# A minibinder against the enamine deaminase RidA

Target sequence, RidA from Alteromonadaceae (possibly one domain of the protein): MQCRSLLFNRHYVNIDSHKNNLTTDKQEFVVNLTKLTLIAVLISFSQLALAKLKYFPHPNENAPYSLATQVDNIVYLSGQIPLDENGEMPATMPAQAKQVMLNVKMALDSLGLGMEDVFKCTVMIDDISKWPDFNAVYTTFFTNGALPARSAFGVDGLPMGAMVEVECMAHMRRM

Starting binder, 64 residues: SVPARQRLQLAPTLFQALYDDDEKEVSPDGYALFLKRAKEYEVSPEDGRKLFEESRAAYLKANA

This is the structural model for those sequences.
């Protein structure tokens, strides 16, 4: 008789619907718990990847620029001119080259870095014919065999009558 | 010898560079580097430790 088969099918459907509803609730709970775990891992990972921006004030409080800035592991040094600790500049290109590179080194020292951390420099020179005199001194500051990338060009003039200005970028060492 | 004023200008910048913003401290390796730089600029070990503490106090006050 066809009625018993219909009741059997409807009965199984109702029972299966109730069992399926219970199974669906457990699956939804497991999926939600997995989502929460994945979100917690992603939050933790993104906190480790957060970018950092730092400003290192210029030692002259009146300077309208920083000594350096840092974005993640890249340090951007302000350009240095060959002023000594007394605010004077040497008269010759070889002596100015020594002083400007000492000023770059001092800026790096004050950031806990060294010349070995420099990976790029830009050289601005007021008289390009004096390039060999500058370059002969510049190379003495890089003793570990890894020379930075470099651009160099002549300019119409530099602050305070400097013959040369040097801007370098360095890699921040992480312990 | 390097003037004391110049050594003091170096110390605040170096402290800031070594300060871990996440851990709110300078690590033991950072402290050792601070004292090494001070020695390279002819600052005695006693004066180097004093400069570190002064730099820490100034930095924390400025960032309170």
């Amino acid at each position: 008789m066809q009625c018993r088969s219909l009741l059997f099918n409807r009965h199984y459907v109702n029972i299966d619907s109730h069992k399926n509803n219970l199974t669906t609730d457990k699956q939804e709970f497991v999926v939600n718990l997995t989502k929460l775990t994945l979100i917690a891992v992603l939050i933790s990972f993104s906190q480790l990847a957060l970018a950092k921006l730092k400003y290192f004030p210029h030692p002259n409080e009146n300077a309208p620029y920083s000594l350096a800035t840092q974005v993640d592991n890249i340090v951007y040094l302000s350009g240095q001119i060959p002023l000594d600790e007394n605010g004077e500049m040497p008269a010759t290109m070889p002596a100015q080259a020594k002083q400007v590179m000492l000023n770059v080194k001092m800026a790096l020292d004050s950031l806990g870095l060294g010349m070995e951390d420099v990976f790029k420099c830009t050289v601005m020179i007021d008289d390009i014919s004096k390039w060999p005199d500058f370059n002969a001194v510049y190379t003495t500051f890089f003793t570990n065999g890894a020379l930075p990338a470099r651009s160099a060009f002549g300019v119409d003039g530099l602050p305070m009558g400097a013959m040369v200005e040097v801007e370098c970028m360095a890699h921040m060492r992480r312990m | 010898s390097v003037p004391a004023r110049q050594r003091l200008q170096l110390a605040p910048t170096l402290f800031q560079a070594l300060y871990d913003d996440d851990e709110k401290e300078v690590s033991p390796d950072g402290y050792a580097l601070f004292l090494k730089r001070a020695k390279e600029y002819e600052v005695s070990p006693e004066d180097g430790r004093k400069l570190f503490e002064e730099s820490r106090a100034a930095y924390l006050k400025a960032n309170a």

The site on the target combined strand residues (K54, Y55, F56, L67), a helical stretch (M106, D109, S110, L111) and loop residues including K52, P57, P59, E85, G112, L113 and R174. The starting binder laid its first helix across target F56, S110 and L111, and its second against D109, G112 and L113. Between these helices, binder D21 and D22 formed salt bridges with target K54 and K52.

All structures and binding effects described here were computed, not measured. Each mutant was made from the best design so far and compared with it.

## Q9Y

With Q9Y on the binder, predicted binding went up relative to the starting design. The glutamine, in the first helix, had only grazed target P59, whereas the tyrosine packed against it. Aromatic rings sit well on proline, which probably explains the gain. Q9Y was carried forward.

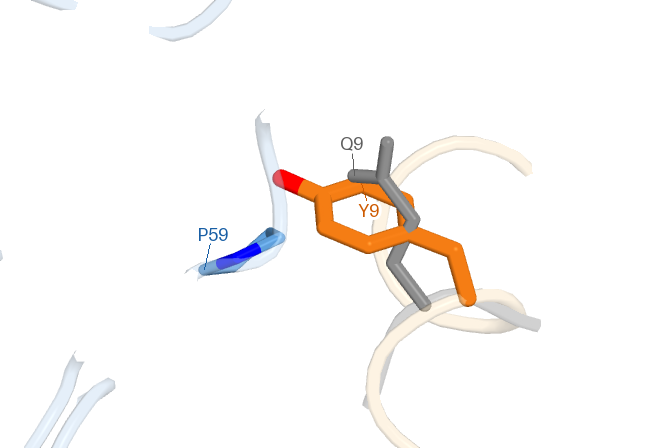
Q9Y beside target P59, with the old side chain in gray, the new one in orange and target residues in blue. Dashes in these pictures mark polar contacts in a single prediction; the discussion ignores those that don't recur across predictions.

## R5L, T13V and Q16H

Against the best design so far, the mutant with R5L, T13V and Q16H was predicted to bind worse. All three lay in the first helix, where position 5 made no steady contact as either residue. Binder T13 had packed on target F56 and S110, and valine kept only S110. H16 still packed on target F56 but lacked the glutamine's hydrogen bond to the backbone of target Y55. Either loss could have mattered, and the mutations were dropped.

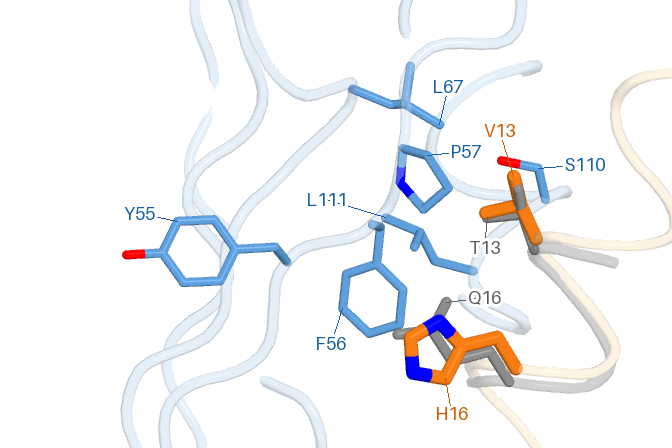
T13V and Q16H with target Y55, F56, P57, L67, S110 and L111.

## L18H, L33A and R37Y

The variant combining L18H, L33A and R37Y bound far more weakly in the prediction. Binder L18, in the first helix, had packed on target R174. In the second helix, L33 had rested on target G112, while R37 had formed a salt bridge with target D109 and hydrogen bonds to the backbone of D109 and L113. Tyrosine lacks the charge for that bridge, and alanine has little reach. The mutant could not be placed reliably on the target, so the damage could not be traced to one change. It was discarded.

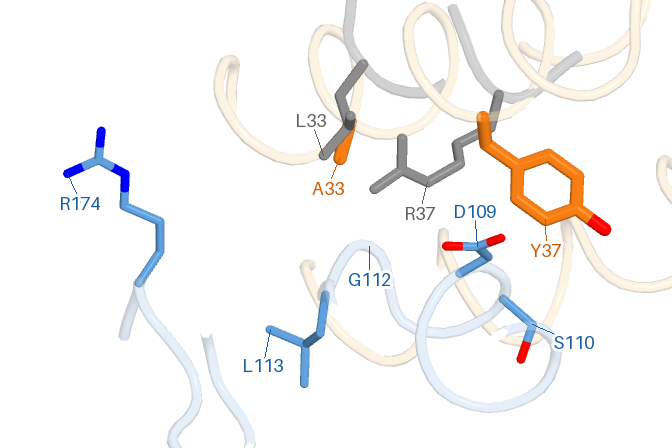
R37Y and L33A with target D109, S110, G112, L113 and R174.

## L10V and Q16H

Introduced into the best design so far, L10V and Q16H produced a loss in predicted binding. Binder L10, in the first helix, had packed on target P59 and S110, but the shorter valine only brushed S110. Histidine at 16 again kept target F56 and gave up the hydrogen bond to Y55. Q16H had now appeared in two losses, though never alone, so its share remained uncertain. Neither mutation was kept.

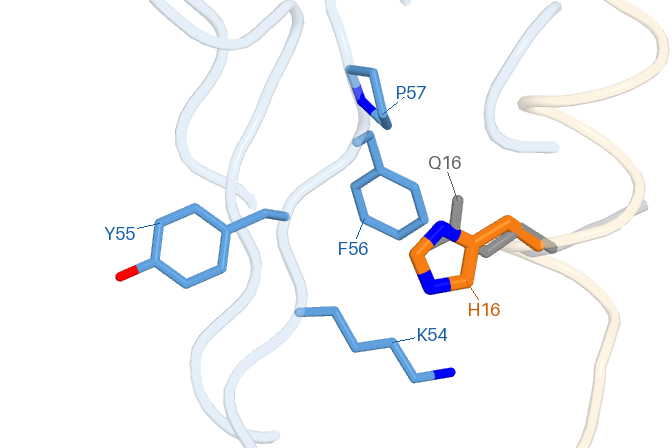
Q16H with target K54, Y55, F56 and P57.

## Q6K, R7Y and Q16M

The computed result for Q6K, R7Y and Q16M was a gain in binding. Binder Q6 had made no steady contact, whereas lysine packed on target E85 and M106, a suitable setting for a long aliphatic chain with a positive tip. Position 7 stayed out of the interface. M16 lost the hydrogen bond to target Y55 but packed on K54, F56 and P57, and made a backbone hydrogen bond to K54. Binder L10 also picked up target M106.

Broader packing along the first helix was the likely cause, although no single mutation could be credited. All three were carried forward.

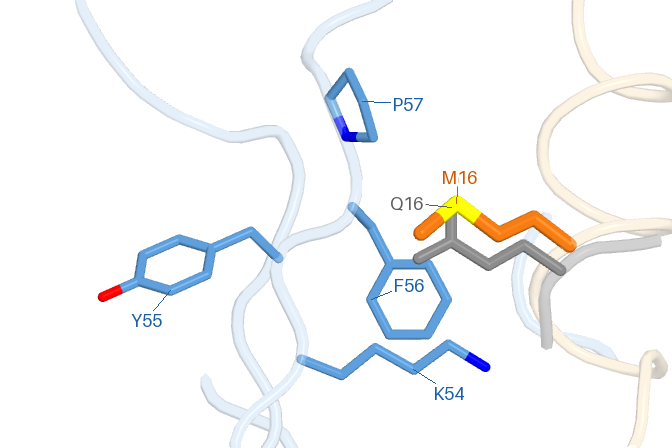
Q16M with target K54, Y55, F56 and P57.

## Y9I and L10V

With Y9I and L10V on the binder, predicted binding rose. Isoleucine kept the tyrosine's contact with target P59 and added M106, a good partner for a branched hydrocarbon. V10 packed on target M106 and S110, as leucine had. Binder M16 lost its contacts with target K54.

L10V had earlier been part of a loss, but here it had different neighbors and stayed well packed, suggesting that its fit depended on context. Both mutations entered the best design so far.

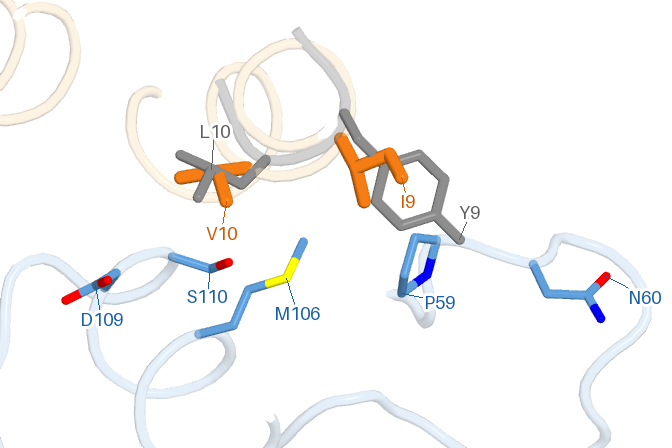
L10V and Y9I with target P59, N60, M106, D109 and S110.

## V2I

Compared with the best design so far, V2I was predicted to bind about equally well. At the start of the first helix, valine and isoleucine both packed on target E85, and the extra carbon found no new partner. Valine was retained.

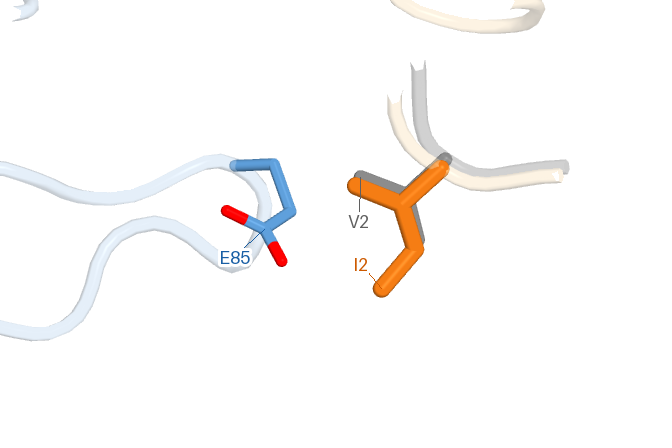
V2I beside target E85.

## V10S

The V10S variant was computed to bind far more weakly than its parent. Valine had packed on target M106 and S110, while the small, polar serine made only glancing contact with S110. Nearby, binder V2 lost target E85, K6 lost M106 and I9 lost P59. Further along, binder M16 and Y19 gained backbone hydrogen bonds to target K54, and D21 formed a salt bridge with it, but these did not compensate.

The nonpolar side chain at 10 therefore seemed to seat the whole beginning of the helix. V10 stayed.

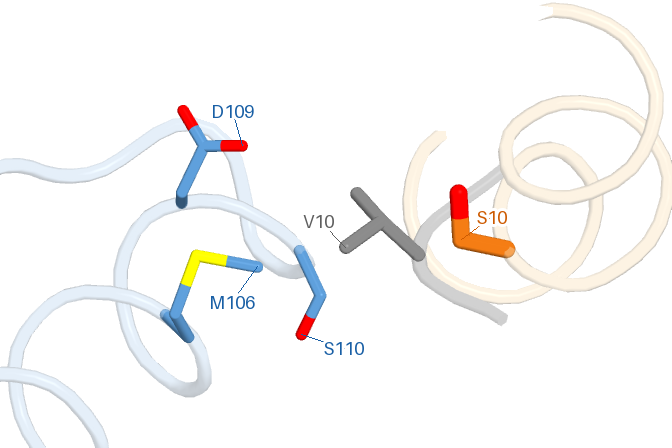
V10S with target M106, D109 and S110.

## T13V, M16T and R37K

Added to the best design so far, T13V, M16T and R37K produced a large loss in predicted binding. V13 kept the threonine's contacts and added target P57, L67 and L111. T16 kept target F56 and lost P57, and both it and binder Y19 made backbone hydrogen bonds to target K54. K37 retained only the salt bridge with target D109, losing the packing there and the hydrogen bond to L113.

Meanwhile, binder V2 came away from target E85, and K6 and I9 from M106. Extra contacts in the middle of the helix may have come at the expense of its beginning. The set was dropped.

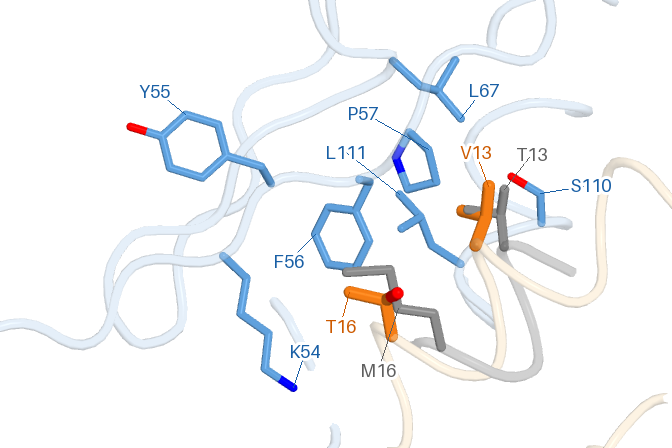
T13V and M16T with target K54, Y55, F56, P57, L67, S110 and L111.

## L18F and R37N

The prediction for L18F with R37N was a large loss of binding. Phenylalanine put a rigid ring where leucine had packed on target R174. Asparagine, short and neutral, could not replace the arginine's salt bridge to target D109 and was unlikely to reach the L113 backbone as well. No dependable bound structure emerged to tell these effects apart, and neither mutation was kept.

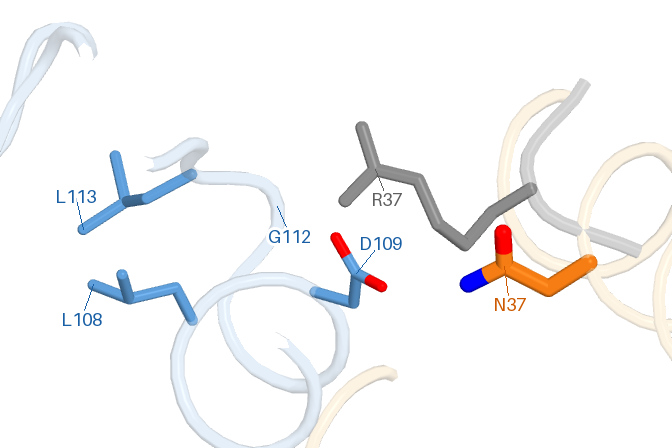
R37N with target L108, D109, G112 and L113.

## V2R

With V2R on the binder, predicted binding stayed essentially flat. Arginine replaced the valine's packing on target E85 with a salt bridge. Such a pair at the end of a helix probably competes with water and earns little. V2 remained.

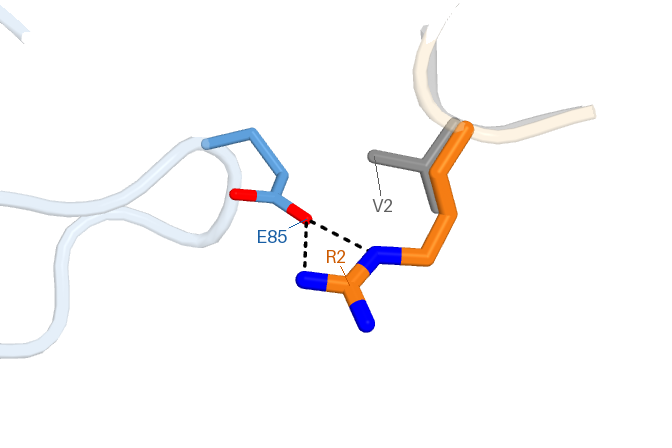
V2R beside target E85.

## V2F and L18D

Relative to the best design so far, V2F with L18D was predicted to bind far worse. F2 lost target E85. D18 gave up the leucine's packing on target R174 and only skimmed M175, even though its charge might have suited the arginine.

The binder shifted, with I9 losing target M106, T13 losing S110 and M16 losing P57. New contacts, from binder T13 to target L67, A58 to P57 and N63 to the Y55 backbone, did not make up the difference. Position 2 had tolerated other changes, which made L18D the likelier cause, though it was not tested alone. Both were discarded.

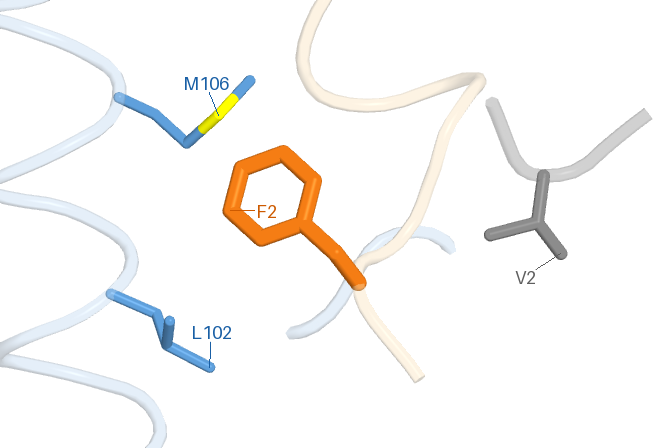
V2F with target L102 and M106, with the old binder laid onto the new pose.

## R37K

The R37K variant and the best design so far bound about the same in the prediction. Lysine preserved the arginine's packing and salt bridge with target D109 and its hydrogen bond to the L113 backbone, and also packed on G112. Binder V10 gained contact with target D109, while binder E40 brought a like charge close to it.

Either long, positive side chain apparently served here, so R37K by itself did not explain the earlier loss with T13V and M16T. Arginine was retained.

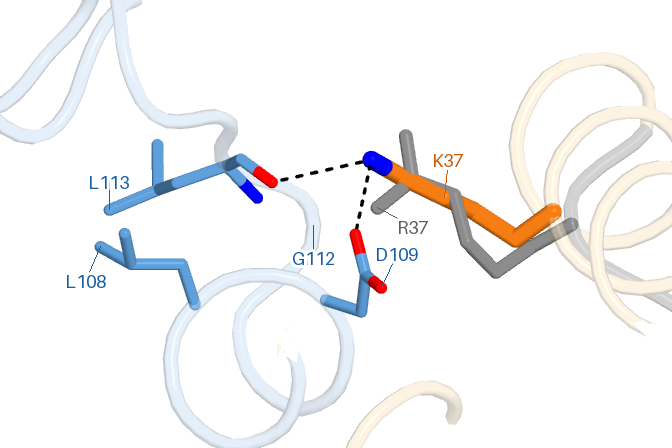
R37K with target L108, D109, G112 and L113.

## M16Q

Placed in the best design so far, M16Q produced no clear change in predicted binding. Glutamine kept target F56 and traded the methionine's packing on P57 for a hydrogen bond to the Y55 backbone. The two interactions seemed interchangeable, hinting that the earlier gain with Q6K, R7Y and Q16M owed little to methionine, although the background had since changed. M16 stayed.

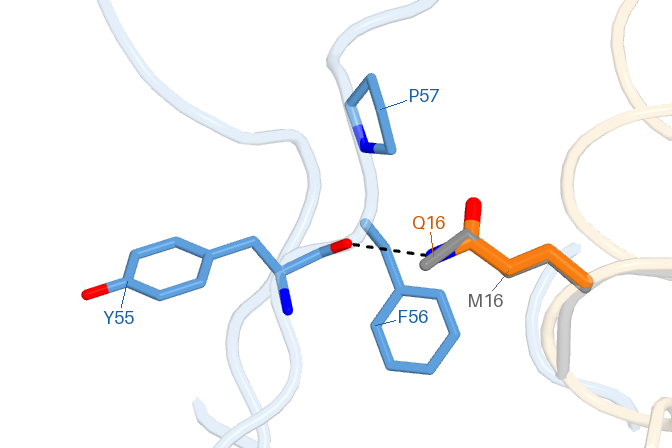
M16Q with target Y55, F56 and P57.

## L14Y, Y19S and L33H

The computed outcome of L14Y, Y19S and L33H was a large drop in binding. Binder L14 had packed on target S110 and shared a backbone-to-backbone hydrogen bond with it. L33 had covered target G112, and Y19, in the loop, had lightly touched target K54. The mutant adopted a different pose in which none of these positions made steady contact. Rings may have fitted poorly where the leucines lay close to the target's backbone. The mutations were dropped.

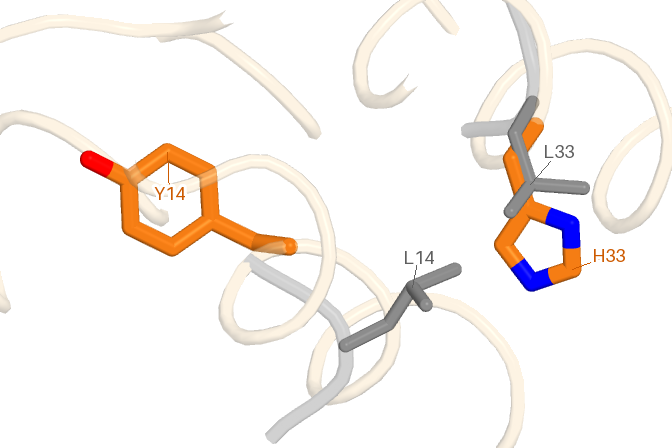
L14Y and L33H, with the old binder laid onto the new pose and no target residue near enough to be drawn.

## A17L

With A17L on the binder, predicted binding fell sharply. The alanine, in the first helix, had packed on target F56 and L111 and made a backbone hydrogen bond to R174. The leucine mutant had no trustworthy binding pose. Most likely the space fitted a methyl group, and a larger side chain kept the helix from settling. A17 was retained.

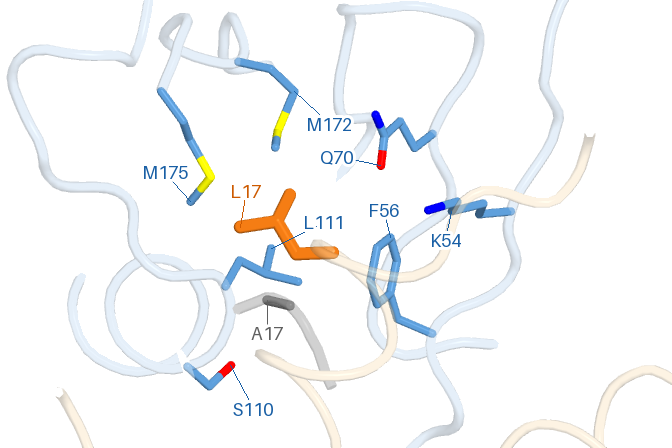
A17L with target K54, F56, Q70, S110, L111, M172 and M175.

## K6F, I9G and Y19R

Against the best design so far, the mutant with K6F, I9G and Y19R was predicted to bind far worse. F6 lost the lysine's contacts with target E85 and M106. G9 made a backbone hydrogen bond to target S110 but had no side chain to cover P59 and M106, and glycine also tends to weaken helices. R19 found no steady partner.

Binder V2 lost target E85, and T13 and M16 lost F56. Binder S1 and R5 bonded to E85 instead, and R5 packed on M106, which suggested a rearranged and poorer fit. The set was not kept.

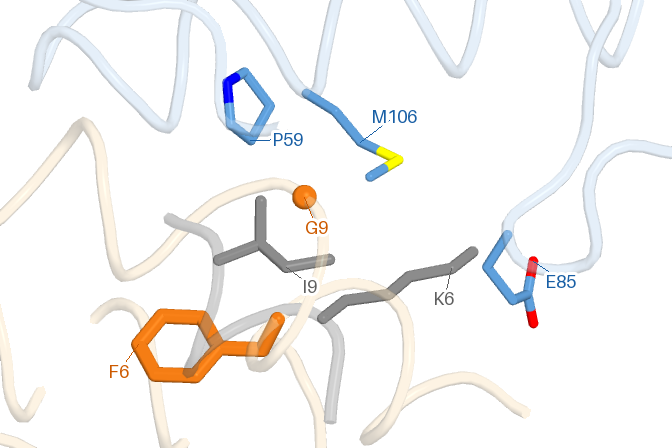
I9G and K6F with target P59, E85 and M106.

## The final design

The best design overall was the one reached with Y9I and L10V: SVPARKYLIVAPTLFMALYDDDEKEVSPDGYALFLKRAKEYEVSPEDGRKLFEESRAAYLKANA

It differed from the start by Q6K, R7Y, Q9I, L10V and Q16M. It was predicted to bind far better than the starting binder, and its interface was modelled with confidence.

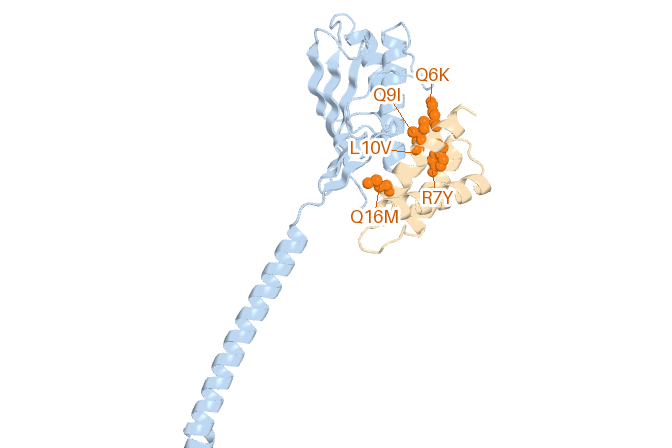
The final complex, with the target in pale blue, the binder in pale orange and side chains that differ from the start as orange spheres.

## What this target wants from a binder

The predictions favored continuous packing along the binder's first helix. The clearest requirements were a nonpolar side chain at position 10, against target M106 and S110, and a small one at 17, against F56 and L111. Serine at 10 and leucine at 17 were each very costly alone. Position 9 favored a hydrophobic group on target P59, with isoleucine also reaching M106, and K6 extended this patch toward E85. Methionine or glutamine suited position 16, on target F56.

On the second helix, the predictions favored arginine or lysine at 37, bridging target D109 and the L113 backbone, with binder Y41 also bonded to D109. Binder T13 and the leucines at 14, 18 and 33 looked worth preserving, though they were only changed in combinations. With the same caveat, the models disfavored histidine or threonine at 16, glycine at 9 and neutral residues at 37. Position 2 accepted valine, isoleucine or arginine. New salt bridges or hydrogen bonds did not rescue predicted binding once the packing around target M106 had loosened.